# Antibody mutations against a Lactobacillus HicB-like antitoxin

The target was a HicB-like antitoxin domain-containing protein from Lactobacillus: MNHKIVTYPAIFKPLENDVYVISFPDVKGAITEGQGLKDAMKMAADTLASRLYNKEKLPKSSNPKDIKTADDGSFVASVSADLTEAYRDRIDYQI

The starting antibody Fv, numbered sequentially along each chain, was: VH: QVQLVQSGAEVKKPGASVKVSCKASGYNFILYYINWVRQAPGQGLEWMGDILSLVPNEQYDKKFQGRVTMTRDTSISTAYMELSRLRSDDTAVYYCARLGYRFQGADGMDVWGQGTTVTVSS VL: DIQMTQSPSFLSASVGDRVTITCRASQGVNDDIAWYQQKPEKAPKRLIYAAPELTSGVPSRFSGSGSGTEFTLTISSLQPEDFATYYCQQEEFSTSTFGQGTKLEIK

A model of the two together, with the target as the first chain:
Amino acid sequence: MNHKIVTYPAIFKPLENDVYVISFPDVKGAITEGQGLKDAMKMAADTLASRLYNKEKLPKSSNPKDIKTADDGSFVASVSADLTEAYRDRIDYQI
Amino acid sequence: QVQLVQSGAEVKKPGASVKVSCKASGYNFILYYINWVRQAPGQGLEWMGDILSLVPNEQYDKKFQGRVTMTRDTSISTAYMELSRLRSDDTAVYYCARLGYRFQGADGMDVWGQGTTVTVSS
Amino acid sequence: DIQMTQSPSFLSASVGDRVTITCRASQGVNDDIAWYQQKPEKAPKRLIYAAPELTSGVPSRFSGSGSGTEFTLTISSLQPEDFATYYCQQEEFSTSTFGQGTKLEIK
Repeated sequence: MNHKIVTYPAIFKPLENDVYVISFPDVKGAITEGQGLKDAMKMAADTLASRLYNKEKLPKSSNPKDIKTADDGSFVASVSADLTEAYRDRIDYQI
Repeated sequence: QVQLVQSGAEVKKPGASVKVSCKASGYNFILYYINWVRQAPGQGLEWMGDILSLVPNEQYDKKFQGRVTMTRDTSISTAYMELSRLRSDDTAVYYCARLGYRFQGADGMDVWGQGTTVTVSS
Repeated sequence: DIQMTQSPSFLSASVGDRVTITCRASQGVNDDIAWYQQKPEKAPKRLIYAAPELTSGVPSRFSGSGSGTEFTLTISSLQPEDFATYYCQQEEFSTSTFGQGTKLEIK
């Protein structure tokens, strides 16, 4: 079975107490936060999957190097989500 | 309560610029997009662009590209829209509106400012 | 760019009538459609989002439906306070587009 894997650049903004707020320039409304970088990556992947798992049309993915960031410790990282798995997980819970 | 309060009415001459403010309260300002929408007298709603309060990630409708700048000051939870080289057909009510981010589809613009009337006349 | 076309542009109806307003997208969209009500000299108010989700506090006589390129807003029994202008809006991942509006007037 072939899984639909998508990858989008995300902006990670560090805040106090090792909190990161994450947003996706190409996926409007995909915004979340995590405690520490590992959790932030998980939350970013979960948010990306939640926004896209049931969409017939997907937004285009920007080149990470074209994403501007503020001079505040923010950085860009690519985030991947398995939309096939995300769809199955959400359908199973709804049934 | 979630609220967006805009700056007062403006009267401008052609060629001038206007900067409208939108102060947010009752929610975490940095987590939401602010949209700017205008409405000329007797006309429909026209989307101008948006900005995410957290990071510099502005998008503008092509009609306004090159004339509009959207900014924010997170320290006072305030978004701004500046429109330059004003013409008489820029006379409109300008609204700011918050976009939700949480559910499967877009949540639409759930909270709107009261509007700012900008009149451009010679 | 996606264009949203509403029909009709004007609608005259009586209290108690069932009314339907249609919005067509120039190409297929996800179900990211919102509907707004605007009364004179007031800001728009969201009625429906992520069709068919009803905004909290909006009366149940309002409902949204549709998919692909055609979406509808229905008012099952028109009330005096429902005379207003109605807009649909698509919200894709980069830009937003409003329909041109439907003015609902008292007959």

All structures and binding outcomes here were predicted by computation, and none was measured.

## CDR-L3 and the salt bridges

Trial 1 combined heavy L99D, light N30L and light F93D, and came out behind the starting design in the prediction. Light F93 in CDR-L3 had rested against target V27, L52, K55 and P59, heavy L99 against target K28, and light N30 against target K55. Putting charges at nonpolar contacts was a plausible cost, but the variant had no reliable pose to show it.

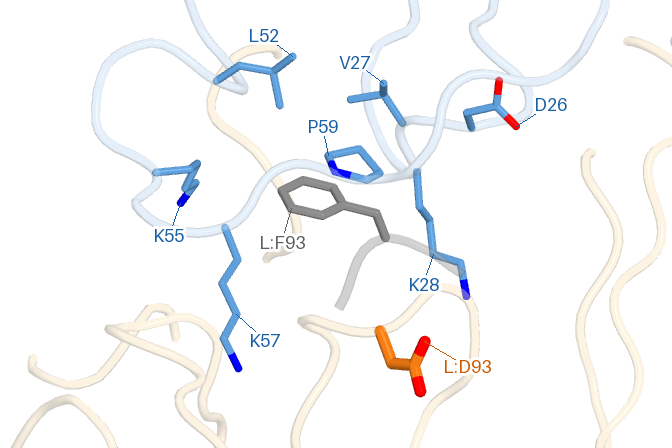
Light F93D overlaid on the earlier pose near target V27, L52 and P59, with the old side chain gray, the new orange and target residues blue. Only one of the repeated predictions is pictured each time, with dashes for its possible hydrogen bonds; the text goes by what most predictions agree on, which may be fewer bonds.

Trial 2, heavy L54F with light F93R, was computed to be unfavorable. Heavy L54 in CDR-H2 had touched target K13 and V21. The new contacts were uncertain, though a charge had again replaced the light F93 ring beside a largely hydrophobic patch.

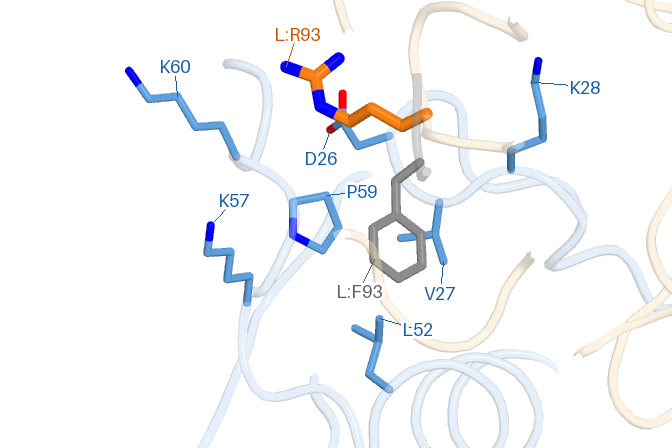
Light F93R near target V27, L52 and P59.

In trial 3, heavy D50N and F103T came out behind in the prediction. Heavy D50 had formed a salt bridge with target K28, whereas heavy F103 had no stable contact. Losing the charge was the likelier explanation, although no dependable pose emerged.

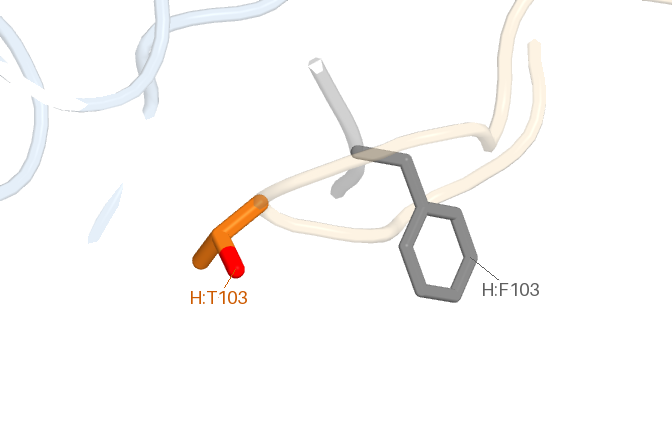
Heavy F103T overlaid on the earlier pose, with no target residue close enough to draw.

Trial 4 made light D32Y alone and was computed to be unfavorable. This CDR-L1 aspartate had paired with target K55. The variant could not be placed reliably, but a bulky, neutral tyrosine cannot form that salt bridge.

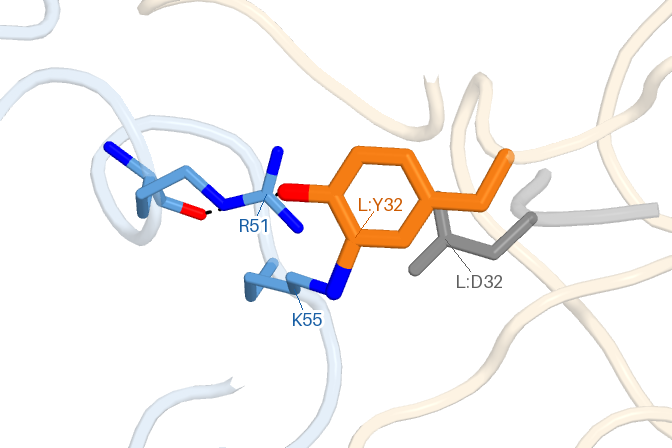
Light D32Y near target R51 and K55.

## CDR-H3

Heavy Y101F, in trial 5, came out ahead in the prediction and became the current lead. The tyrosine had lain against target G29 and I31; phenylalanine met K28, G29 and R51. Heavy Y33 gained a hydrogen bond to the target G29 backbone, while heavy L54, N57 and L99 lost contacts. Dropping the hydroxyl perhaps let the ring settle more comfortably.

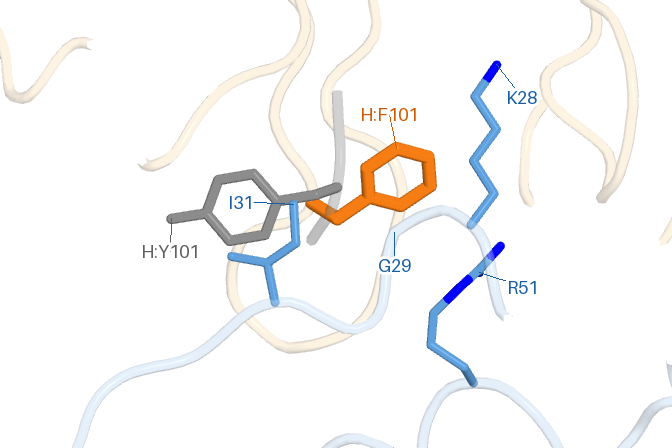
Heavy Y101F near target K28, G29, I31 and R51.

Trial 6 added heavy F103V and Q104P and came out far behind the current lead in the prediction. Heavy F103 had no lasting contact and heavy Q104 only grazed target R51, so contacts did not explain the drop. No reliable pose emerged; proline, which restricts the backbone, may have altered the loop.

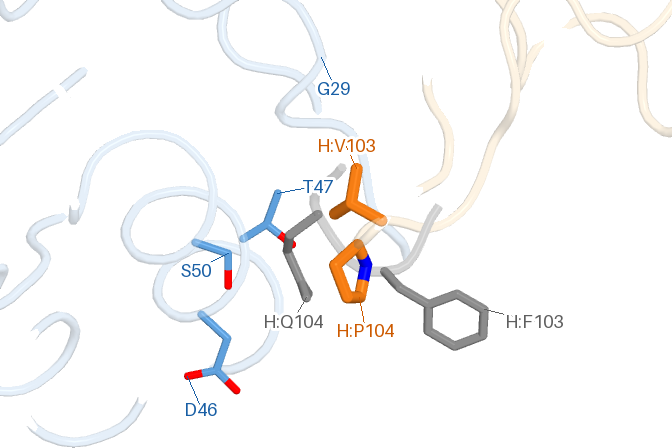
Heavy F103V and Q104P overlaid on the earlier pose near target D46, T47 and S50.

## Around the target's lysines

Light D31N with light S96F, trial 7, was computed to be unfavorable. Light N31 lost the aspartate's salt bridge to target K55, and light F96 reached target K28. The binder shifted, costing heavy Y33 its hydrogen bond and heavy F101 its contacts with target K28 and R51. The new ring may have crowded that site, but neither mutation was tested alone.

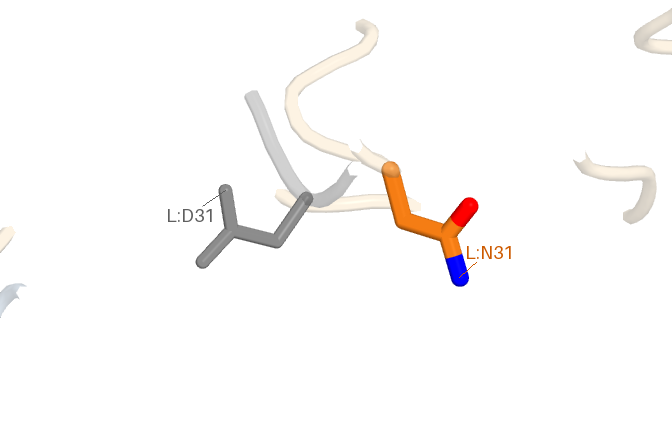
Light D31N, with the old binder overlaid on the new pose and no target residue close enough to draw.

Trial 8 brought together heavy Y33E, heavy L54A and light T95P, and was computed to be strongly unfavorable. Heavy Y33 in CDR-H1 had engaged target K28, G29 and I31, heavy L54 had touched target K13 and V21, and light T95 had no regular partner. Losing the ring was one possible cause, though the variant's placement was unresolved.

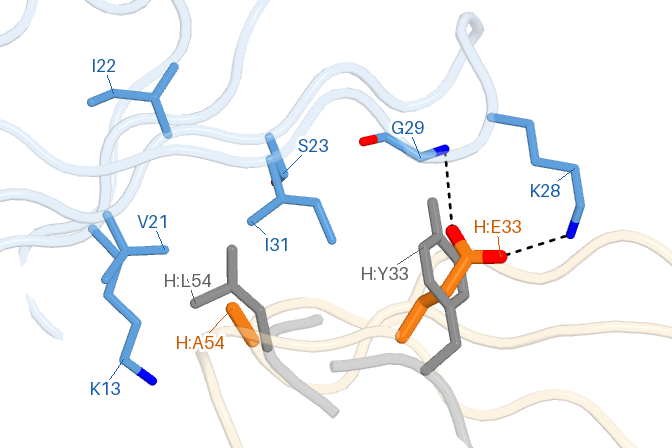
Heavy Y33E and L54A near target K13, V21, K28 and I31.

Trial 9, with heavy L54Q, heavy F101L and light N30Q, came out far behind in the prediction. It changed the leucine beside target V21, the ring against target R51 and an asparagine hydrogen-bonded to the target N54 backbone. Without a trustworthy pose, these effects could not be separated.

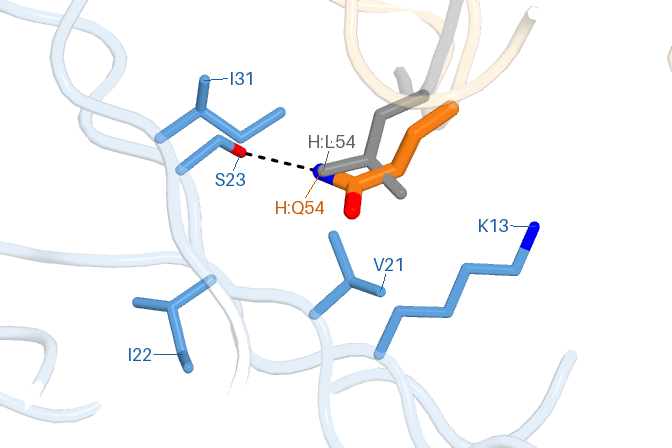
Heavy L54Q near target K13, V21 and S23.

Heavy Y33E, heavy V55T and light E91L were computed to be unfavorable in trial 10. Besides removing the tyrosine ring, they put a polar group where heavy V55 had met target I11 and removed light E91's salt bridge to target K28. Any of these could have mattered, and the new contacts were uncertain.

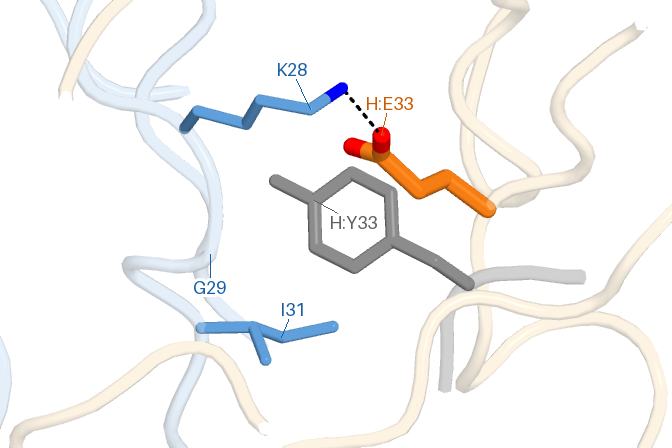
Heavy Y33E near target K28, G29 and I31.

## The heavy-chain loops and CDR-L1

Trial 11 paired heavy L31N with heavy Q104S and came out behind in the prediction. Both positions made only glancing contacts before and after, the first around target V21 and I31, the second moving from target R51 to S50 and Y53. The cost may have been indirect: despite gains elsewhere, heavy Y33 lost its hydrogen bond and heavy F101 left target K28 and G29.

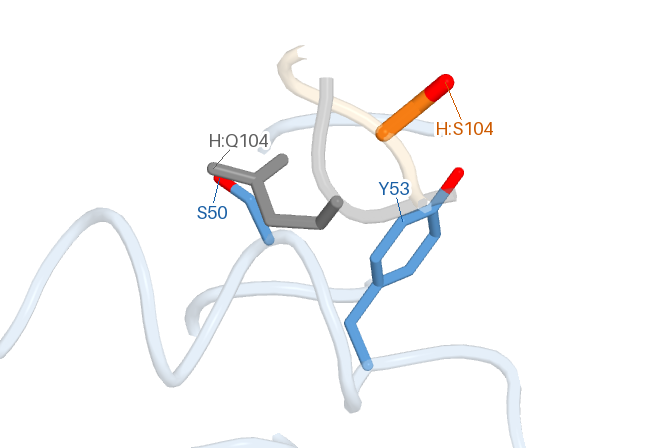
Heavy Q104S near target S50 and Y53, with the old binder overlaid on the new pose.

In trial 12, heavy L52N, F103V and Q104P were computed to be favorable, and all were carried forward. Heavy position 52 traded nonpolar contact with target I31 for a hydrogen bond to target S23, while heavy V103 and P104 had no stable contacts. The pose shifted, and light G28 and N30 gained hydrogen bonds to target K57 and E56. The same CDR-H3 pair had fared very poorly in trial 6, so heavy L52N made the difference in this background, perhaps by matching an amide to the serine hydroxyl.

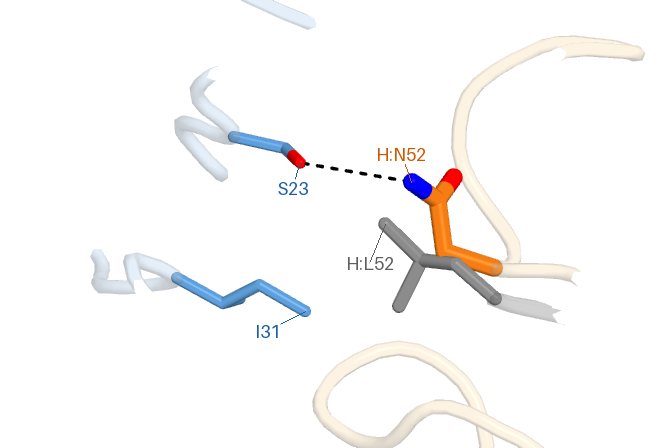
Heavy L52N near target S23 and I31.

Trial 13, heavy L54D with light N30D, came out behind the current lead in the prediction. Heavy D54 gained a salt bridge to target K13 but gave up leucine's contacts with target I11, V21, I22 and S23. Light D30 lost a hydrogen bond to the target K57 backbone and sat near negatively charged target E56. Repulsion and lost packing probably outweighed the new ion pair.

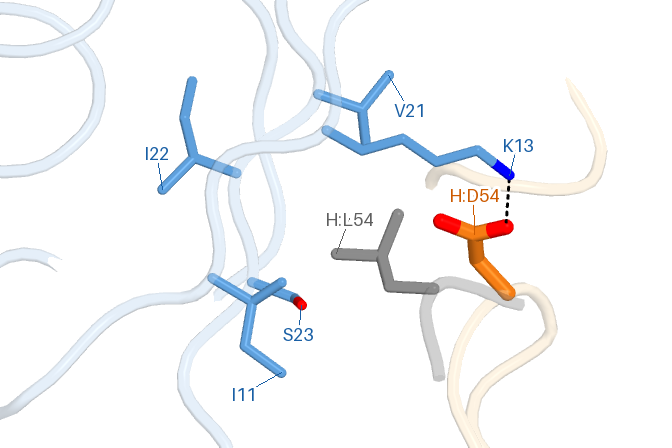
Heavy L54D near target I11, K13, V21 and S23.

Light Q27V and D32W were computed to be unfavorable in trial 14. Light position 27 lost only a faint contact with target K57, but light W32 merely brushed target K55 where aspartate had formed a salt bridge. Together with trial 4, this suggested that an aromatic ring was a poor substitute for that acid.

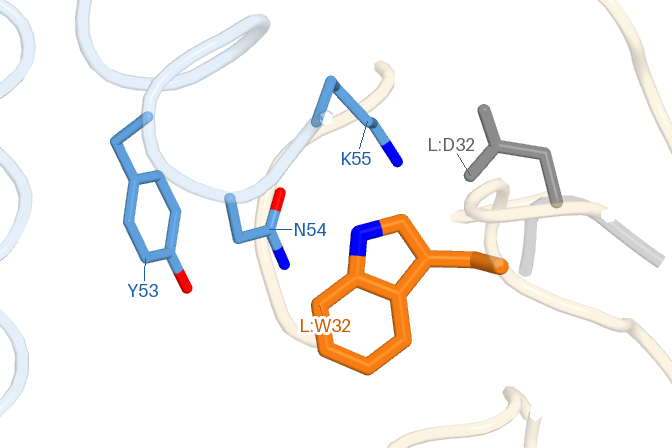
Light D32W near target Y53, N54 and K55.

## Along the target's strands

Trial 15 introduced heavy L31T and N52D and came out far behind in the prediction. Heavy L31 had lain against target V21 and E33, and heavy N52 had bonded to target S23. Unlike asparagine, aspartate is charged and cannot donate a side-chain hydrogen bond. That or the shorter threonine might have been responsible; no reliable pose was available.

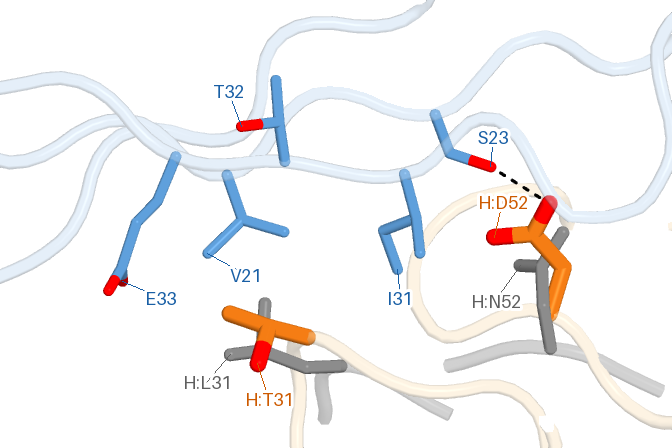
Heavy L31T and N52D near target V21, S23 and E33.

Heavy S53P and V55I, trial 16, came out ahead in the prediction and joined the current lead. Proline reached target I31 where serine had no consistent contact, and isoleucine kept valine's contact with target I11 while extending to S23. Both plausibly helped CDR-H2 fit more closely against the strands.

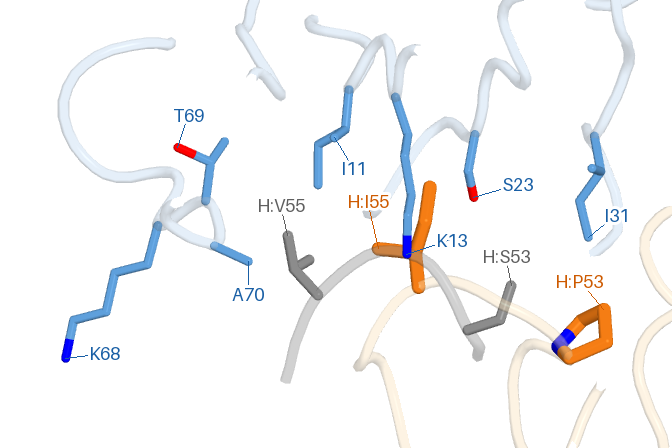
Heavy V55I and S53P near target I11, S23 and I31.

Trial 17 combined heavy L54A with light D31N and was computed to be favorable, so both were kept. Heavy A54 exchanged packing against target K13 and V21 for a backbone hydrogen bond to K13, and heavy N52 took over the target I31 contact from heavy P53. Light D31 had by now come to lie near target E56, so neutral asparagine probably relieved repulsion. Both mutations had appeared in losing trials, but with different partners and an earlier pose.

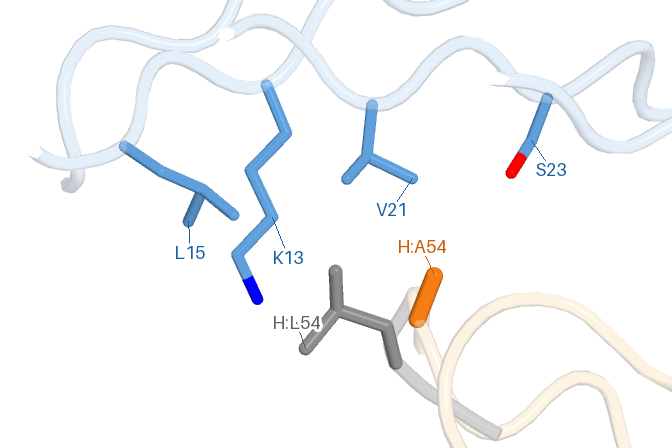
Heavy L54A near target K13, L15 and V21.

In trial 18, heavy L31V and Y32H came out behind in the prediction. Valine touched target I31 and T32, whereas leucine had spanned V21, T32 and E33; heavy position 32 only skimmed target I31 either way. Heavy N28 gained a hydrogen bond to target E33, but heavy L99 left target K28. Shorter reach at heavy position 31 may have contributed.

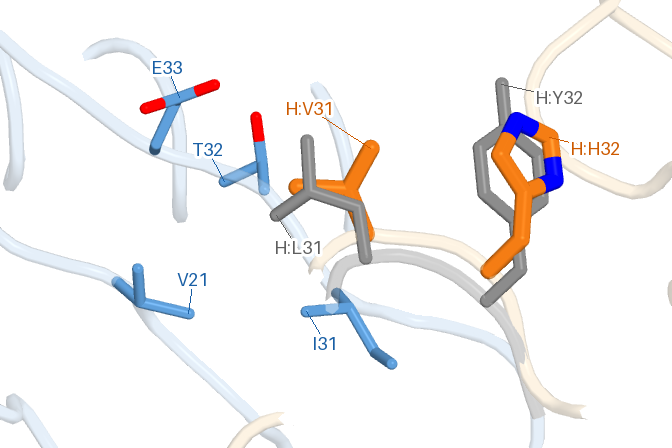
Heavy L31V and Y32H near target V21, I31, T32 and E33.

## The whole interface

The best design came from trial 17 and was far ahead of the start in the prediction. It carried heavy L52N, S53P, L54A, V55I, Y101F, F103V and Q104P, plus light D31N, and its interface was modelled with confidence.

Its sequence was: VH: QVQLVQSGAEVKKPGASVKVSCKASGYNFILYYINWVRQAPGQGLEWMGDINPAIPNEQYDKKFQGRVTMTRDTSISTAYMELSRLRSDDTAVYYCARLGFRVPGADGMDVWGQGTTVTVSS VL: DIQMTQSPSFLSASVGDRVTITCRASQGVNNDIAWYQQKPEKAPKRLIYAAPELTSGVPSRFSGSGSGTEFTLTISSLQPEDFATYYCQQEEFSTSTFGQGTKLEIK

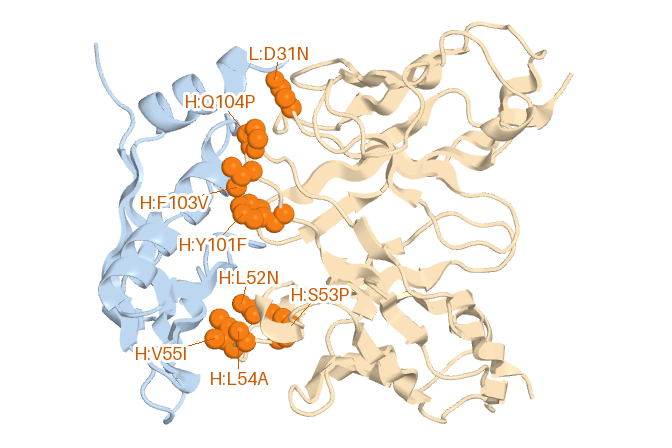
The final complex, with the target pale blue, the binder pale orange and side chains that differ from the start as orange spheres.

The predictions favored acids facing the target's basic residues: heavy D50 and light E91 at K28, light D32 at K55, light E92 at K57 and heavy D107 at R51. They also favored aromatic rings at light 93, against target V27, L52 and P59; at heavy 33, over target K28, G29 and I31; and at heavy 101, beside target T47 and R51.

Along the target's strands, the preferred combination was leucine at heavy 31, a neutral amide at heavy 52 for target S23, compact residues at heavy 53 and 54, and isoleucine at heavy 55 for target I11. Light N30 supplied hydrogen bonds to the backbone of target E56 and K57.

The predictions argued against charges at light 93 or heavy 33, aromatic bulk at light 32, and acids beside target E56. Most of these preferences came from combined mutations, so they are best read as guides for this pose.